Biochemist: A phenylalanine sits amid lysines, a proline and a tyrosine at this site on the Acidocella transcriptional regulator BadM/Rrf15.

The target sequence is: MLSQKCKYALQALMVLARENSDQLLLVSEIAERENLPKKFLEAILLELNRNGLVRSRRGRGGGYALAKPADLITFGQVIRIMDGALAPLACVSVNYYRRCDECRDEQACEIRRVMRRVRDAIANELDGTSLAKALADGKLPAEISA

The starting 80-residue minibinder is: GSEAFLRSMLRNGLPYYVEENRGRADADEFRRIFEEEFEDYERRRGVSEEFRESFERLLREQLRELREVIRREREEARRR

This is the structural model for those sequences.
């Protein structure tokens, strides 16, 4: 469902978000934490940089950091940038709608309405979940305010 | 866990490589990428003979899988 590229992009962004600093991380440091070859990770980081999600410094000791605060980058944004759309819901895909350009079957229209609501709920969750929120949620056993 | 690390890196790398190179995957390119990663790791950390042998074995296993993917892609293309 989620592409490999998008999965590793999110993982790289979470590594950068955990550093919670202006300090740049070397590609090698990120690659070791993800268990992914540096060459593959470099391609991913370049695409994230082109899309304004990470910043980089050239030269000796160069590295990567988030381009903006972790609370301003959402999972929905990243997925749309890397995969185009929130296409995890193939059953509500453009192809399904194109096959049924006229609603000849009332049950099929009802199913599409339900599945559209599911898609919207997933999108709302992903768009409401920043990198910072995901880190905070991962550190707490439940949603308990401290 | 040195062998667990190698297995993880190779397992993570193969699906990514296949996805990014659909229709144009090259087993020699994949081999070179991972051999370069291993050589860089070896220079930085040093490796035992056992670790090197594990890498070579695991890489060979992943290359067999990649060649099967390439074969299937060629077979599918011919049927069109």
């Amino acid at each position: 469902m989620l592409s490999q590229k998008c999965k590793y992009a999110l993982q790289a962004l979470m590594v950068l978000a955990r550093e919670n600093s202006d300090q740049l991380l070397l590609v090698s440091e990120i690659a070791e934490r993800e268990n992914l070859p540096k060459k593959f990770l470099e391609a991913i980081l370049l695409e994230l940089n082109r899309n304004g999600l990470v910043r980089s410094r050239r030269g000796r000791g160069g590295g990567y950091a988030l381009a903006k605060p972790a609370d301003l980058i959402t999972f929905g944004q990243v997925i749309r940038i890397m995969d185009g759309a929130l296409a995890p819901l193939a059953c509500v895909s453009v192809n399904y709608y194109r096959r049924c350009d006229e609603c000849r079957d009332e049950q099929a229209c009802e199913i599409r309405r339900v599945m559209r609501r599911v898609r919207d709920a997933i999108a709302n969750e992903l768009d409401g979940t920043s990198l910072a929120k995901a880190l905070a949620d991962g550190k707490l056993p439940a949603e308990i305010s401290a | 866990g040195s062998e667990a690390f190698l297995r993880s890196m190779l397992r993570n790398g193969l699906p990514y490589y296949v996805e990014e190179n659909r229709g144009r995957a090259d087993a020699d390119e994949f081999r070179r990428i991972f051999e370069e990663e291993f050589e860089d790791y070896e220079r930085r950390r040093g490796v035992s003979e056992e670790f090197r042998e594990s890498f070579e074995r695991l890489l060979r296993e992943q290359l067999r899988e990649l060649r099967e993917v390439i074969r299937r892609e060629r077979e599918e293309a011919r049927r069109r």

How do they meet?

Structural biologist: Every structure and outcome here is computed, with no experiment behind it. Binder helix 1 lies against target Q4, Y8, N35 and F40, while helix 2 covers target P37 through F40 and reaches E32.

Biochemist: What does N12L do in helix 1?

Structural biologist: It brings a large predicted loss. Binder N12 hydrogen bonds to target Y8 and the backbone of E34 and N35. Leucine's side chain cannot make such bonds, which may be why the variant has no reliable placement.

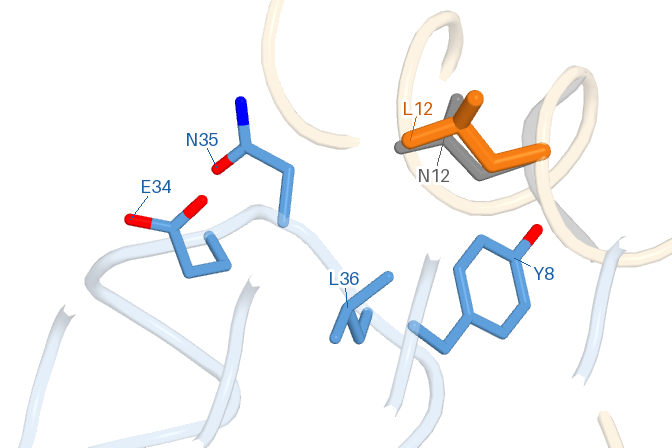
N12L beside target Y8, E34, N35 and L36, with the old side chain gray, the new one orange and target residues blue. The close-ups each come from a single predicted structure, whose polar contacts are dashed; only those that persist from model to model count as bonds in the text.

Biochemist: And N12L together with E20Q?

Structural biologist: That ranks worse. Binder L12 packs against target Y8 and L36 and keeps its backbone bond to Y8, but the side-chain hydrogen bonds are gone. Binder position 20 only grazes target K5 either way, so the contacts don't explain the milder loss.

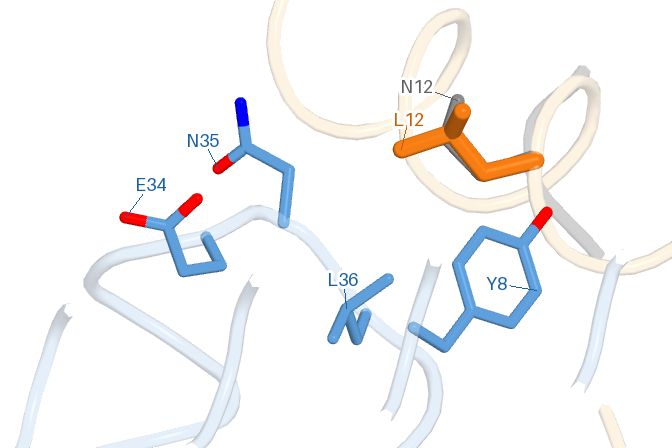
N12L near target Y8, E34, N35 and L36.

Biochemist: How does E19S fare, further along helix 1?

Structural biologist: It is predicted to be harmful. Binder E19 rests against target S3 and Q4 and hydrogen bonds to the backbone of Q4 and K5. Serine makes no lasting contact, probably for lack of reach. Some contacts form elsewhere, but binder S8 and M9 let go of target N35.

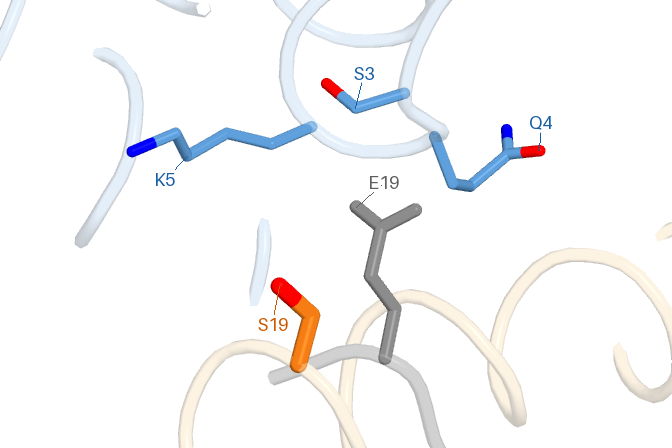
E19S with target S3, Q4 and K5.

Biochemist: What about F5L with I33W?

Structural biologist: The pair ranks far worse. Binder F5 in helix 1 touches target N35, and I33 in helix 2 lies on target K39 and F40. The variant cannot be placed with confidence. Tryptophan may be too bulky, but either mutation could be responsible.

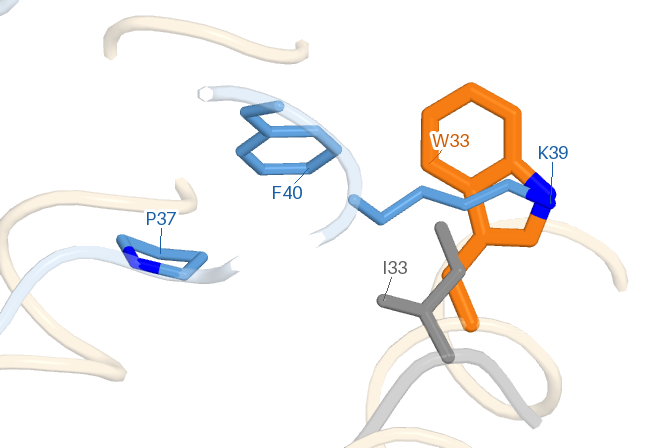
I33W beside target P37, K39 and F40.

Biochemist: And N12K with Y16Q?

Structural biologist: A large predicted loss, with no dependable pose. Binder Y16 in helix 1 spans target Q4, K5, Y8, F40 and I44. Glutamine lacks that broad ring, and lysine cannot reproduce asparagine's bonding geometry, so both may contribute.

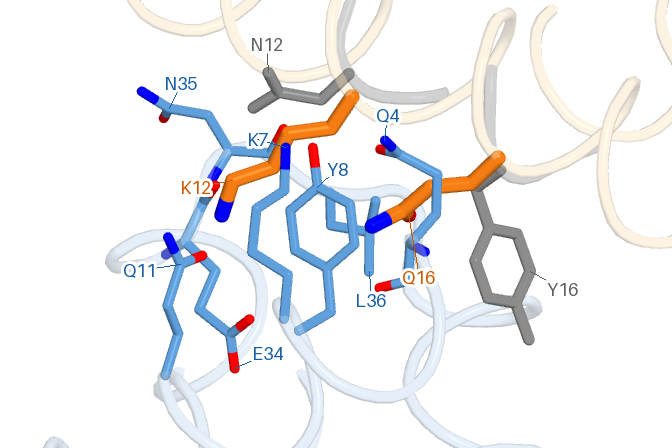
Y16Q and N12K, laid onto the earlier pose, near target Q4, Y8, E34 and N35.

Biochemist: What comes of A27P and F34M in helix 2?

Structural biologist: They rank better, and both enter the working design. Binder position 27 has no stable target contact before or after. Binder M34 covers target P37 and F40 as phenylalanine does, while binder M9 slips off target N35. Flexible methionine might fit more easily, or proline might set the local backbone, but this trial cannot separate them.

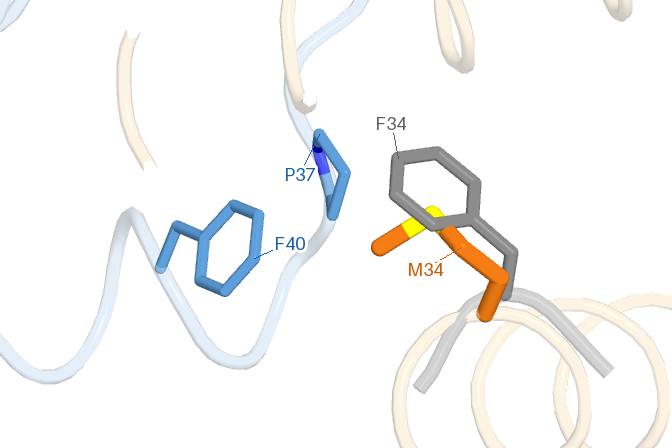
F34M against target P37 and F40.

Biochemist: How about G13I in helix 1?

Structural biologist: It is predicted to be very harmful. Binder G13 just brushes target L36, P37 and F40, and with isoleucine no convincing complex emerges. Glycine probably allows a close approach that a branched side chain blocks.

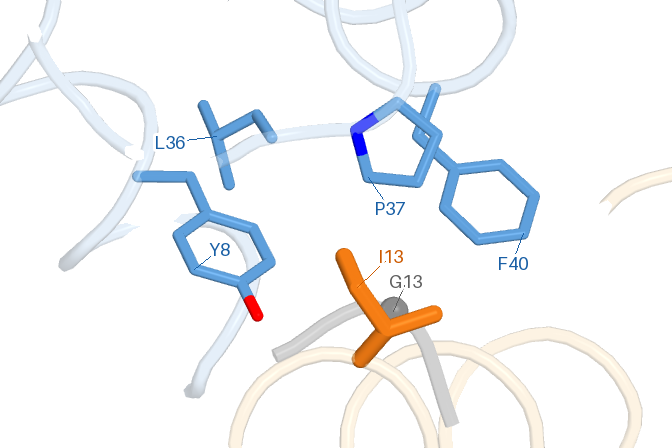
G13I among target Y8, L36, P37 and F40.

Biochemist: What does E37D do in helix 2?

Structural biologist: It gives a predicted gain and joins the working design. Like glutamate, binder D37 lies against target P37 and K38 and hydrogen bonds to the backbone of K38 and K39, but it also packs against K39. Binder M9 regains target N35, and binder N12 adds contacts with target Y8 and L36. The shorter acid may draw the surfaces together.

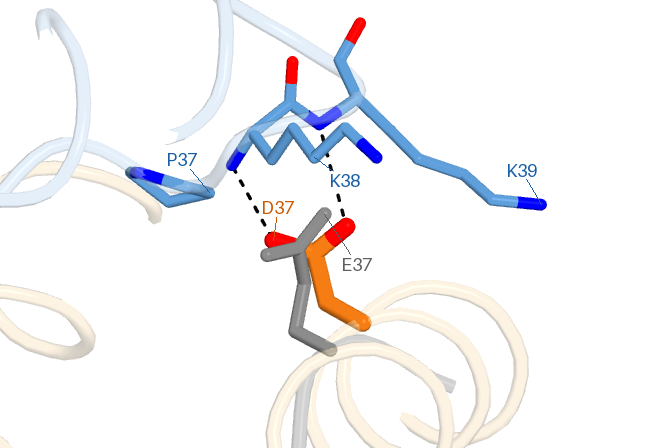
E37D beside target P37, K38 and K39.

Biochemist: And N12M with G13V?

Structural biologist: That ranks far worse, and the binder sits differently. Binder position 12 leaves target Y8, N35 and L36 for K5, F40, A43 and I44. Binder V13 meets target K39, whereas glycine skims Y8, P37 and F40. Lost hydrogen bonds, added bulk or both could drive the shift.

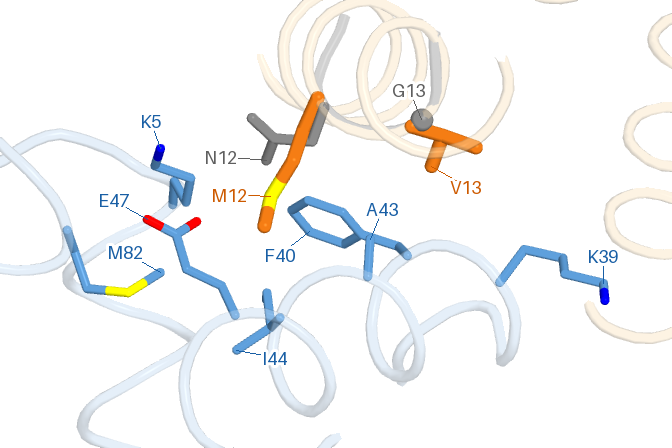
N12M and G13V, with the old binder laid onto the new pose, near target K5, K39, F40, A43 and I44.

Biochemist: How does G13I fare in the current working design?

Structural biologist: Again it is a large predicted loss. Glycine's light contact with target Y8, P37 and F40 gives way to an uncertain placement, suggesting that there is still no room for isoleucine.

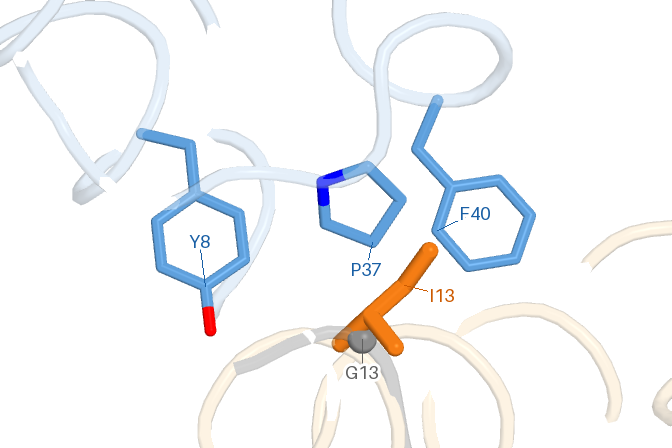
G13I, laid onto the earlier pose, with target Y8, P37 and F40.

Biochemist: What about F5I and Y17R, both in helix 1?

Structural biologist: Together they are predicted to be very harmful. Binder F5 contacts target N35 and binder Y17 leans on target F40, but the variant finds no clear pose. Charged arginine may suit that phenylalanine poorly, though F5I could also matter.

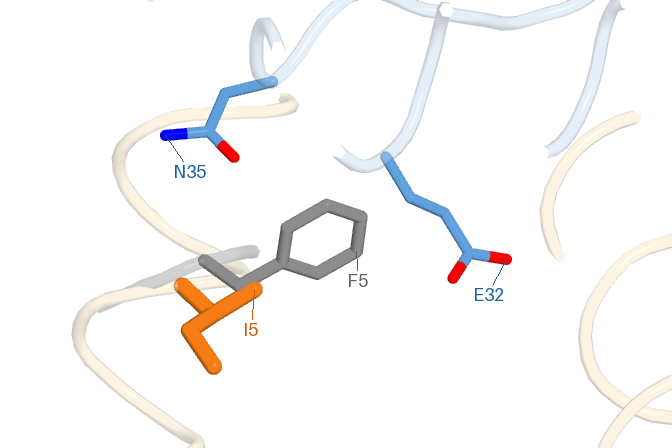
F5I, laid onto the earlier pose, near target E32 and N35.

Biochemist: And D37E with V47A?

Structural biologist: This ranks worse, so aspartate stays. Binder E37 keeps the bonds to the target backbone but loses the packing against K39, and binder M9 loses target N35 and L36. Binder position 47, in a loop, has no persistent target contact either way. That agrees with the earlier preference for aspartate, although V47A may contribute.

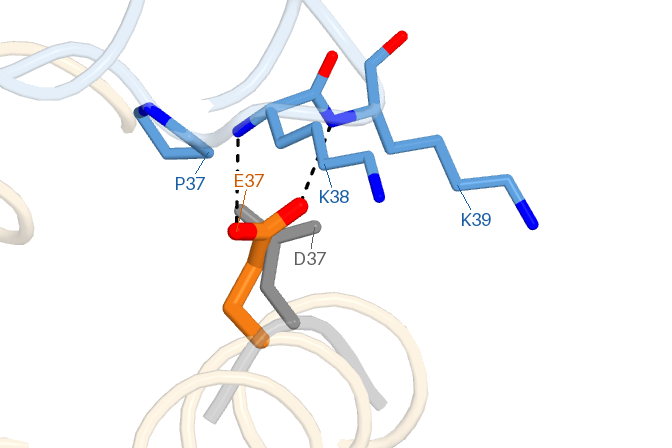
D37E with target P37, K38 and K39.

Biochemist: What happens with P15L in helix 1?

Structural biologist: It is predicted to be helpful and is carried forward. Both side chains touch target Q4. Binder N12 gains a hydrogen bond to target Y8, while binder Y16, F30 and D37 lose packing against target Q4, F40 and K39, respectively. Those contacts don't clearly explain the gain. Leucine may simply make a more regular helix than proline.

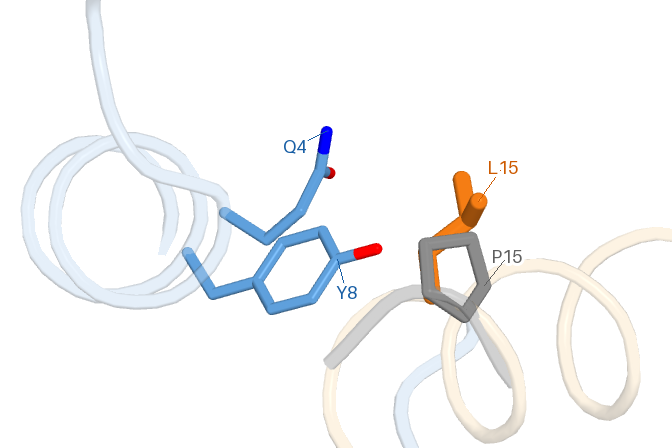
P15L beside target Q4 and Y8.

Biochemist: How does Y16W compare?

Structural biologist: It ranks worse. Tryptophan meets target K5, Y8, F40 and I44 just as tyrosine does, while binder I33 loses target K39. The larger ring perhaps nudges helix 2 aside, but the contacts say little more.

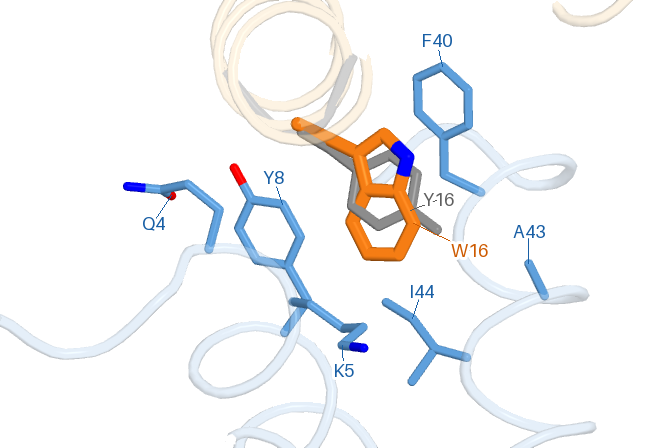
Y16W among target K5, Y8, F40 and I44.

Biochemist: What about N12Y with R44Y?

Structural biologist: The predicted loss is large, and no trustworthy pose remains. Binder R44 in helix 2 touches target S28 and forms a salt bridge with E32, despite the like charge of K38 nearby. Tyrosine cannot keep that bridge, and at binder position 12 it may crowd target Y8 and L36. Neither effect is isolated.

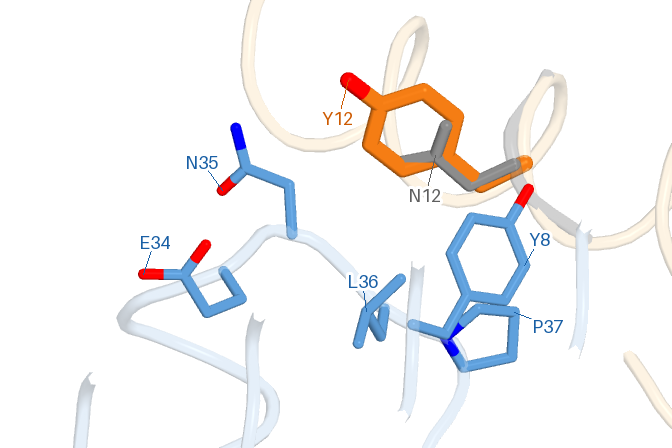
N12Y near target Y8, N35, L36 and P37.

Biochemist: And G13Y with E19H?

Structural biologist: They rank far worse, leaving the placement unresolved. Tyrosine puts a ring where glycine grazes target P37 and F40, and histidine removes the carboxylate that bonds to the backbone of target Q4 and K5. Either could account for it.

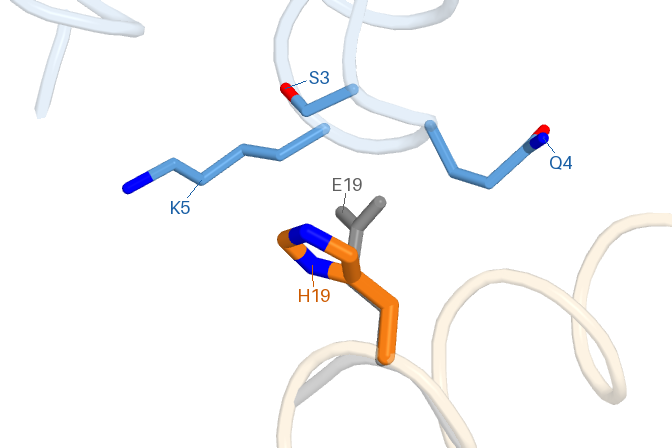
E19H, laid onto the earlier pose, with target S3, Q4 and K5.

Biochemist: Which design is best overall?

Structural biologist: The one carrying P15L, A27P, F34M and E37D. It ranks far better than the start, and its interface is predicted with confidence.

Its sequence is: GSEAFLRSMLRNGLLYYVEENRGRADPDEFRRIMEEDFEDYERRRGVSEEFRESFERLLREQLRELREVIRREREEARRR

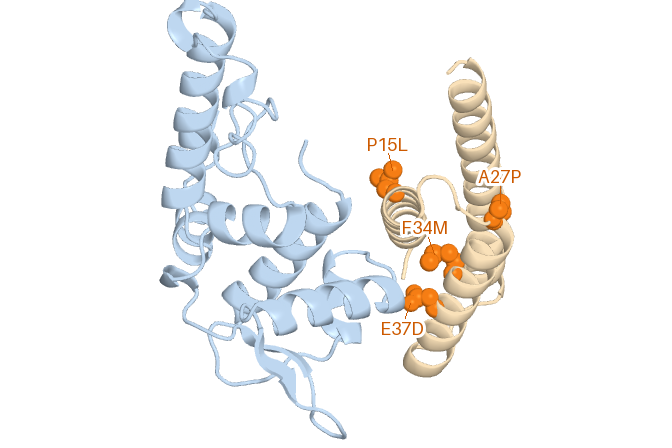
The final complex, with the target pale blue, the binder pale orange and side chains that differ from the start as orange spheres.

Biochemist: So what does this target want from a binder?

Structural biologist: The predictions favor nonpolar packing around target F40, bordered by polar side chains that bond to the target's backbone. Binder Y16, Y17, I33 and M34 supply the packing, with tyrosine preferred over tryptophan at 16. The backbone bonds come from binder N12 to target N35, binder E19 to target Q4 and K5, and binder D37 to target K38 and K39. Length appears to matter, since glutamate outranks serine at 19 and aspartate outranks glutamate at 37.

Leucine is favored over proline at binder position 15, while P27 and M34 are supported only as a pair. Salt bridges from binder D40 to target K38, and from binder R44 and R45 to target E32, complete the modelled interface, though no trial isolates them. Above all, the predictions argue against adding bulk at binder G13 or replacing binder N12, as every variant that does either ranks worse.